# Reshaping a nanobody against a RelE/ParE family toxin

The target, a type II toxin-antitoxin system RelE/ParE family toxin from Acidobacteriota: MSKPVIPRVLAEDDLDRARDHYLATAGTDVAVDFLHDFEKAVTLISRFPETGSPKYGYEPSLAGIRFWPLKKFPFLIFYIETEHQIDVWRVMHSNMDITAGLHDPDSLP

The starting binder, a 113-residue nanobody: EVQLVESGGGVVQPGGSLRLSCVASRITPFISKMAWYRQTPGNQRDWLATIYADGGTKYADSVKGRFTVSRDNAKNTVYLQMNSLRPEDTALYYCRDSIYGYWGQGTLVTVSS

Structure prediction before any mutation:
């Protein structure tokens, strides 16, 4: 049974920024293509959540985190599987400083 | 590829309440944030409220304390509970999908005595 995929607020903001970037720089067709690529990845994550890379999950504050790269665009979906759902923490461009931007959305600065 | 259907509009007296619904038709397991807008003739659509997939909410100052947005992710449905309605709340109410920016057809709310 696949679990619902729930983006956290920062991940929703990441998605908006990426879509708007492609809309402004490359047009509607590319922005829609990005969103389709994202939706395909989310569908795969919902079905096979254990398949994503655990590369950043060795730190205690990031235990259980995995990422899934989009197929057509240079973005990574960072997520964690819980008992009832899959939480998407961030959707980050692969060139970003991942460790600087990746932290538990429930923790407060 | 999403289709949005708003419902629950109608005629109500000042001070009354209505609950609007917006059903999103999609197959993907992804839950996205949704927003409510309203529009009066000759004006642009005004943002009213946003509800995030995790349940967080934001409201326009004009409706804080009177309107409450909520969601039932199992039904792909978002609600707008409107209380203490005023004649200036008379408008066509829309929900909007955040991913693709699609709009529904709207549901009419008329507040009159």
């Amino acid at each position: 049974m696949s679990k619902p995929v729930i983006p956290r607020v920062l991940a929703e903001d990441d998605l908006d920024r990426a879509r708007d970037h492609y809309l402004a720089t490359a047009g509607t067709d590319v922005a829609v293509d990005f969103l389709h690529d994202f939706e395909k990845a989310v569908t795969l994550i919902s079905r096979f959540p254990e398949t994503g890379s655990p590369k950043y999950g060795y730190e205690p504050s990031l235990a259980g985190i995995r990422f899934w790269p989009l197929k057509k665009f240079p973005f990574l979906i960072f997520y964690i599987e819980t008992e009832h759902q899959i939480d998407v923490w961030r959707v980050m461009h692969s060139n970003m400083d991942i460790t600087a931007g990746l932290h538990d959305p429930d923790s407060l600065p | 590829e999403v289709q949005l259907v708003e419902s629950g509009g109608g005629v109500v007296q000042p001070g009354g309440s209505l609950r609007l619904s917006c059903v999103a038709s999609r197959i993907t397991p992804f839950i996205s944030k949704m927003a409510w807008y309203r529009q009066t003739p000759g004006n642009q659509r005004d943002w009213l409220a946003t509800i995030y997939a995790d349940g967080g909410t934001k409201y326009a100052d004009s409706v804080k304390g009177r309107f409450t947005v909520s969601r039932d992710n199992a039904k792909n449905t978002v609600y707008l509970q409107m209380n203490s309605l005023r004649p200036e709340d008379t408008a066509l109410y829309y929900c909007r999908d955040s991913i693709y920016g699609y709009w529904g057809q709207g549901t009419l709310v008329t507040v009159s005595s």

The site combines a strand near the target's N-terminus (V5 to P7) with neighbouring helices. These offer hydrophobic side chains, including L15, L35, F38 and V42, alongside the charged E12, D16, R19 and E39.

Numbering is sequential along each chain, with no antibody scheme. All structures and outcomes here are computed, and none is measured. Each design makes one or more swaps in the baseline, the best binder so far.

## 1. What does F30->M do?

The swap is predicted to be neutral, so the baseline stays. In CDR1, F30 rests against target V5, P7, L15, F38 and V42. Methionine keeps P7, F38 and V42, while binder E1 and T28 pick up contacts elsewhere. A flexible hydrophobic chain appears able to stand in for the ring.

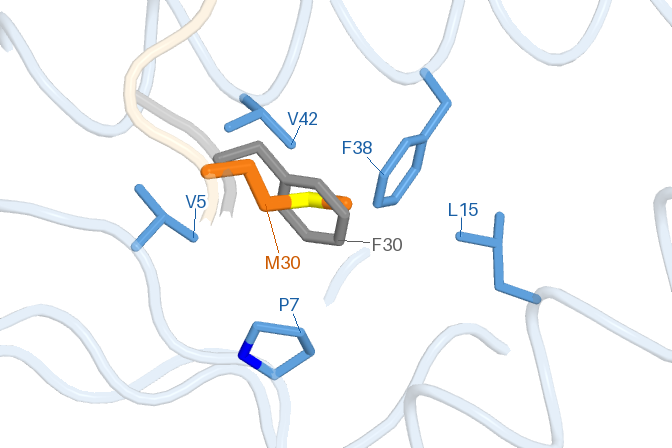
F30->M beside target V5, P7, L15, F38 and V42, with the old side chain gray, the new one orange and target residues blue. The close-ups each come from a single predicted structure, whose polar contacts are dashed; the text counts only contacts that most of the models share.

## 2. How does P29->F/S98->E/Y100->A fare?

This is a large predicted loss. Binder P29 makes a backbone hydrogen bond with target V5. In CDR3, S98 bonds to target R19, and Y100 lies against target L35, H36 and E39. The variant has no reliable placement, and no single swap can be blamed.

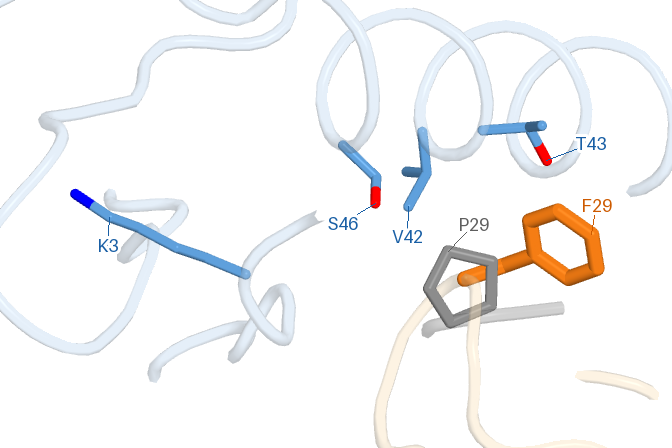
P29->F with target K3, V42, T43 and S46.

## 3. What happens with A53->Y?

Tyrosine is predicted to be strongly deleterious. In CDR2, A53 sits against target P7 and hydrogen-bonds through its backbone to target E12. The variant's binding mode is uncertain, but a bulky ring plausibly cannot fit where a methyl group does.

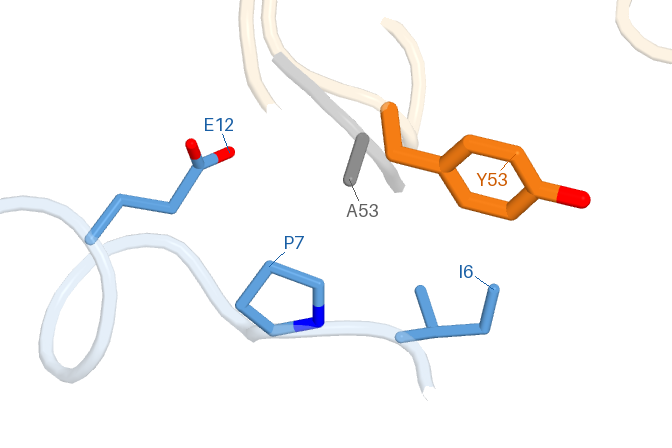
A53->Y with target I6, P7 and E12.

## 4. What about I31->M/K33->Y/D54->Y?

The trio brings a large predicted loss. Binder I31 pairs its backbone with target V5, while K33 and D54 form salt bridges to target D16 and R8, respectively. The tyrosines remove both charges, though without a dependable model of the complex the cause stays open.

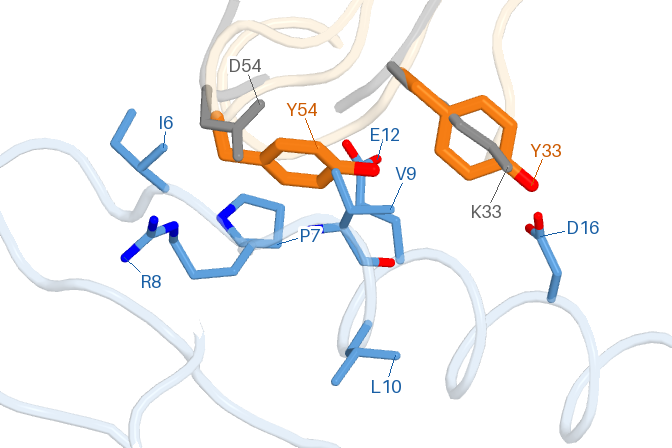
K33->Y/D54->Y laid onto the baseline pose, near target R8, E12 and D16.

## 5. Where does F30->I/D54->F/Y100->F lead?

It leads to a large predicted loss, with no convincing docking. The binder gives up its ring at 30, the charge facing target R8 and the hydroxyl of Y100, a residue that hydrogen-bonds to target E39. Any of these could matter.

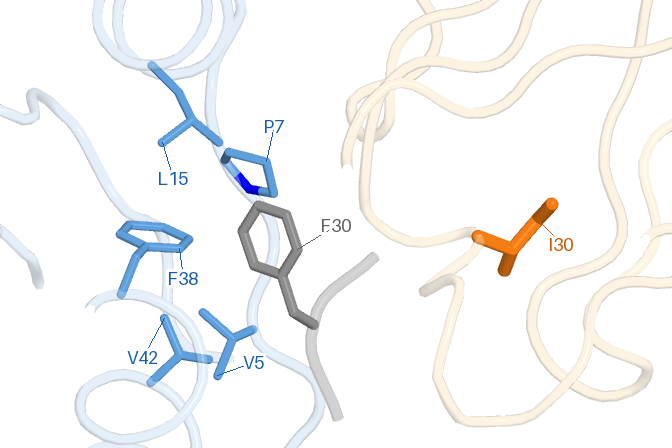
F30->I laid onto the baseline pose, among target V5, P7, L15, F38 and V42.

## 6. What comes of R26->K/K33->I/A53->W?

The combination is predicted to be strongly deleterious, and its position on the target is unresolved. Binder R26 only grazes target E39. Likelier suspects are the lost charge opposite target D16 and the added bulk beside target P7, which recalls design 3.

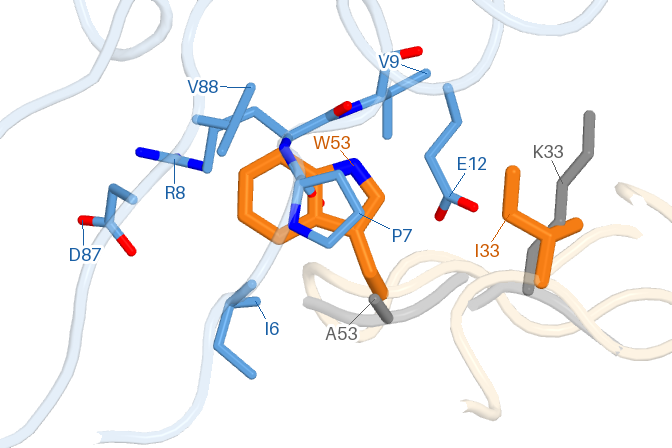
A53->W/K33->I laid onto the baseline pose, near target P7, E12 and V88.

## 7. How does T28->I/D54->L/Y100->R compare?

It shows a large predicted loss. Binder T28 has no stable partner, but D54 pairs with target R8, and arginine at 100 puts a charge where a ring covers target L35. The variant cannot be placed reliably, and the effects cannot be separated.

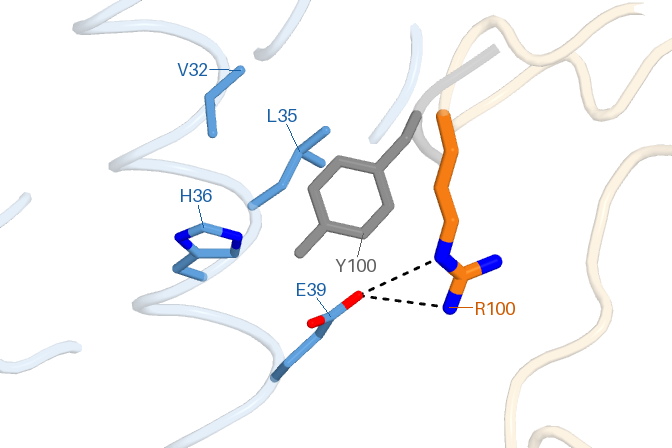
Y100->R with target V32, L35, H36 and E39.

## 8. What does I99->L do?

Leucine is predicted to be beneficial and joins the baseline. Both versions of this CDR3 residue touch target L35 and make a backbone hydrogen bond to target R19, so the contacts do not explain the gain. Branching farther from the backbone may simply fit better.

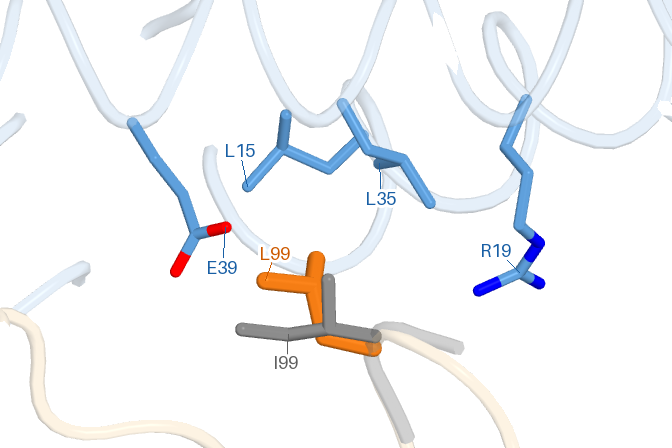
I99->L with target L15, R19, L35 and E39.

## 9. What happens with K33->N?

This swap alone causes a large predicted loss and leaves the binding mode uncertain. Binder K33 lies along target E12 and forms a salt bridge with target D16. Asparagine is shorter and uncharged, suggesting that this acidic patch calls for reach and positive charge.

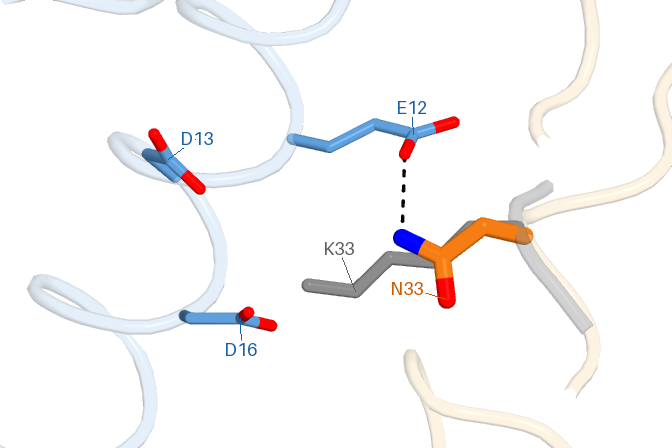
K33->N with target E12, D13 and D16.

## 10. How does I31->S/D54->P/L99->Y fare?

The set is predicted to be strongly deleterious, with no trustworthy complex to inspect. Serine offers less hydrophobic surface to target I6, proline removes the charge facing target R8, and tyrosine adds bulk near target L35. Their separate costs are unknown.

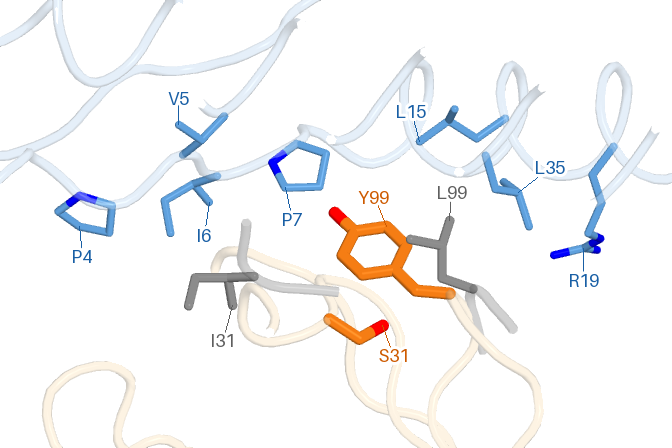
L99->Y/I31->S laid onto the baseline pose, near target V5, I6, R19 and L35.

## 11. What about Y52->R?

Arginine gives a predicted gain and is carried forward with L99. In CDR2, Y52 touches target V9, whereas R52 also reaches target E12, where its positive charge is plausibly welcome. Binder E1 and I31 gain contacts too. Some others disappear, including the salt bridge from binder D54 to target R8, which therefore seems dispensable here.

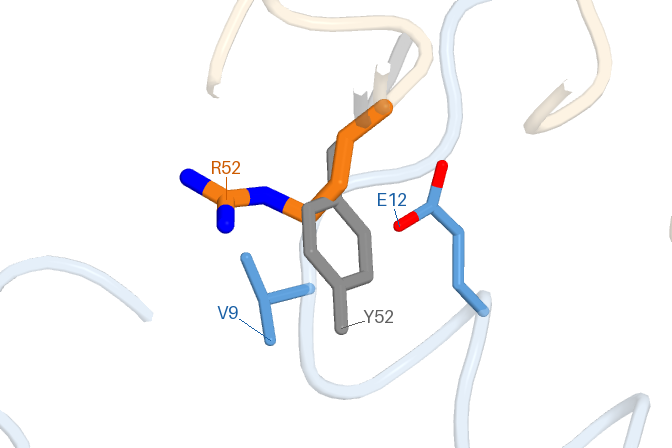
Y52->R with target V9 and E12.

## 12. What comes of Y102->L?

The result is a predicted loss. Y102, in CDR3, only brushes target V32, and leucine finds no lasting partner. Binder K33 and L99 also lose their packing against target E12 and E39, respectively, so the tyrosine may help position other interface residues.

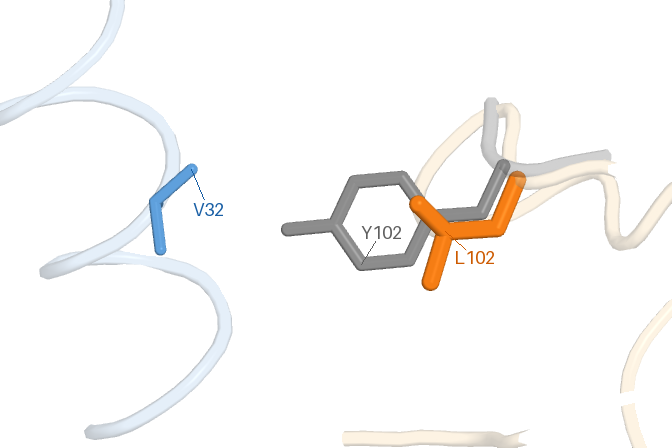
Y102->L with target V32.

## 13. How does F30->W/K33->N/S98->H compare?

It is predicted to be strongly deleterious, despite some added contacts. W30 extends to target V5 and V88, and H98 leans on target D16. However, N33 trades the D16 salt bridge for a hydrogen bond to target E12, and binder E1 lets go. Design 9 makes K33->N a suspect, without clearing the other swaps.

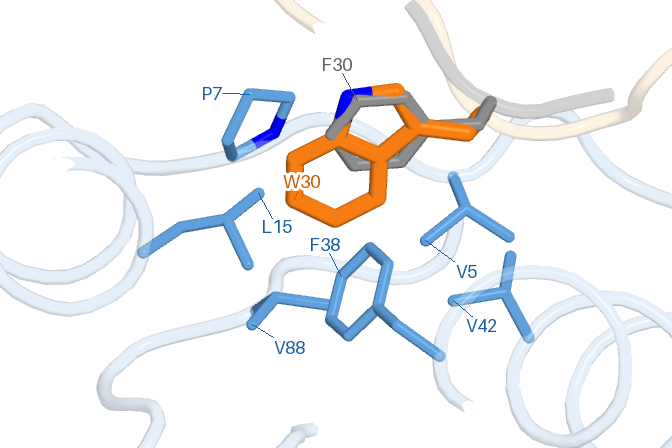
F30->W with target V5, P7, L15, F38, V42 and V88.

## 14. What does F30->L do?

Leucine is predicted to be deleterious. It fails to hold the ring's contacts with target P7, L15, F38 and V42, and binder I31 takes over much of that patch. The loop apparently shifts, so hydrophobicity alone seems insufficient at position 30.

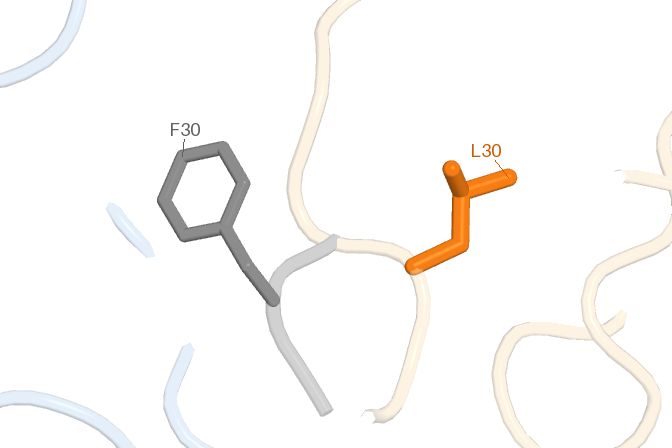
F30->L with the old binder laid onto the new pose and no target residue close enough to draw.

## 15. Where does P29->V lead?

A large predicted loss follows. Binder P29 touches target S46 and pairs its backbone with target V5, and valine does neither. Binder I31 finds new partners while E1 loses its own. Proline's rigid ring may shape CDR1 to meet the target strand.

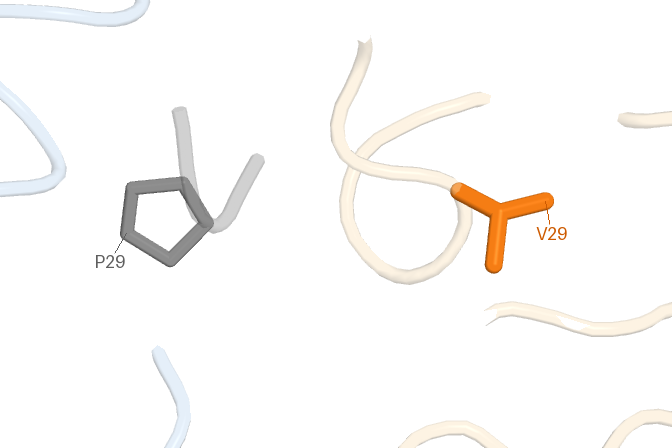
P29->V with the old binder laid onto the new pose and no target residue near enough to show.

## 16. What happens with S98->V?

The change is predicted to be neutral and is not kept. Valine loses serine's hydrogen bond to target D16 but preserves the backbone bond to target R19, suggesting the hydroxyl is optional. Binder E1 also loses its contacts, at no evident cost.

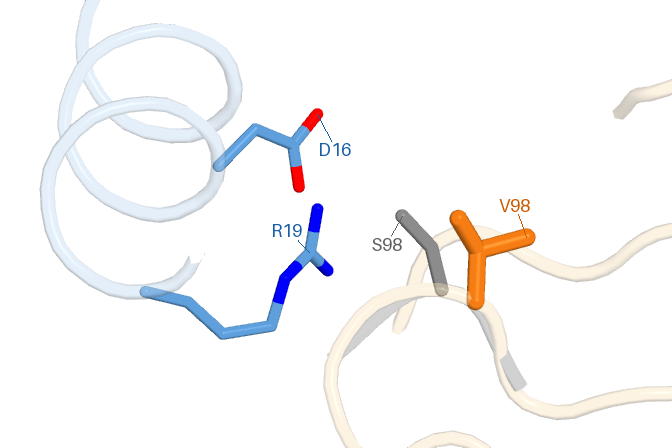
S98->V with target D16 and R19.

## 17. How does F30->Y fare?

Neither gain nor loss is predicted, so F30 stays. Tyrosine covers the same target residues, P7, L15, F38 and V42. The shared ring probably does the work, with the hydroxyl merely tolerated.

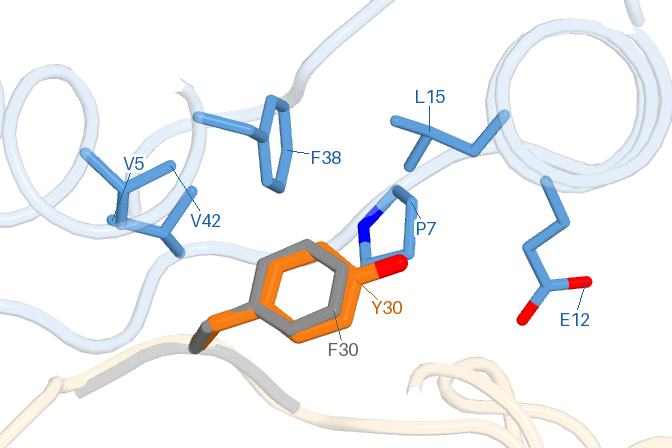
F30->Y with target V5, P7, E12, L15, F38 and V42.

## 18. What about K33->R/G56->R/G101->L?

Together they are predicted to be beneficial, and all are kept. R33 retains the salt bridge to target D16 but stops packing against target E12, which now forms a salt bridge with binder R52. Neither glycine has a stable target contact, whereas L101 in CDR3 rests against target R19 and R56 in CDR2 skims target V9 and D106. No swap can be credited alone.

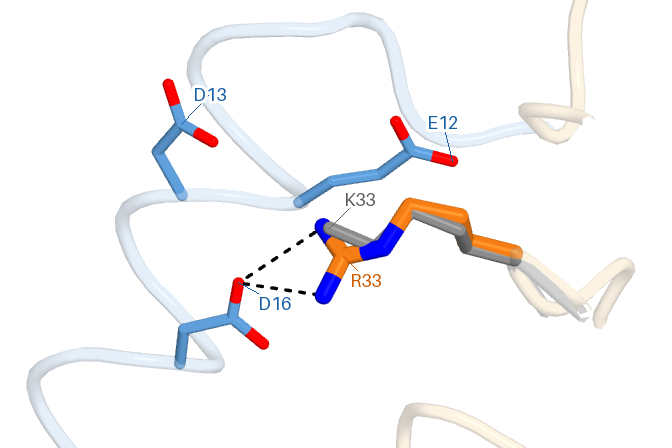
K33->R with target E12, D13 and D16.

## The resulting binder

Design 18 is the best overall, a large predicted gain over the start, with a confidently modelled interface. It carries K33->R/Y52->R/G56->R/I99->L/G101->L.

Its sequence: EVQLVESGGGVVQPGGSLRLSCVASRITPFISRMAWYRQTPGNQRDWLATIRADGRTKYADSVKGRFTVSRDNAKNTVYLQMNSLRPEDTALYYCRDSLYLYWGQGTLVTVSS

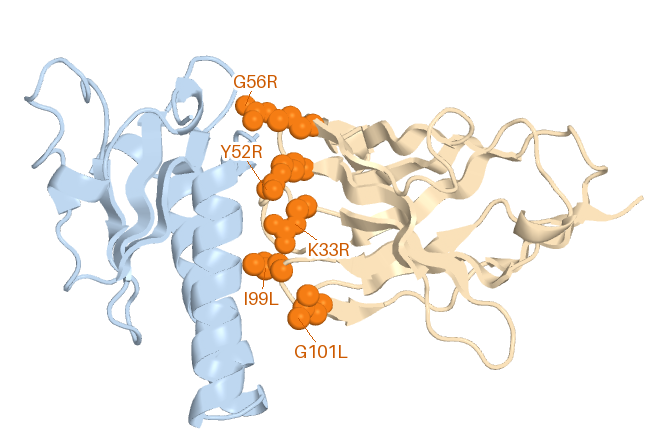
The final complex, with the target pale blue, the binder pale orange and side chains that differ from the start as orange spheres.

## What this target wants

The predictions favor a CDR1 that pairs with the target's V5 backbone through P29 and I31, with F30 covering the adjacent hydrophobic patch. Tyrosine or methionine serves about as well at 30.

Facing target E12 and D16, they favor long, positive side chains: lysine or arginine at binder position 33 and arginine at 52, beside a small A53.

In CDR3, they favor leucine over isoleucine at 99, next to target L35. The best design also keeps Y100 against target H36 and E39 and sets L101 against target R19, though neither is tested alone. Position 98 bonds through its backbone and accepts serine or valine.

The clearest swaps to avoid, each a predicted loss on its own, are valine at binder position 29, leucine at 30, asparagine at 33, tyrosine at 53 and leucine at 102.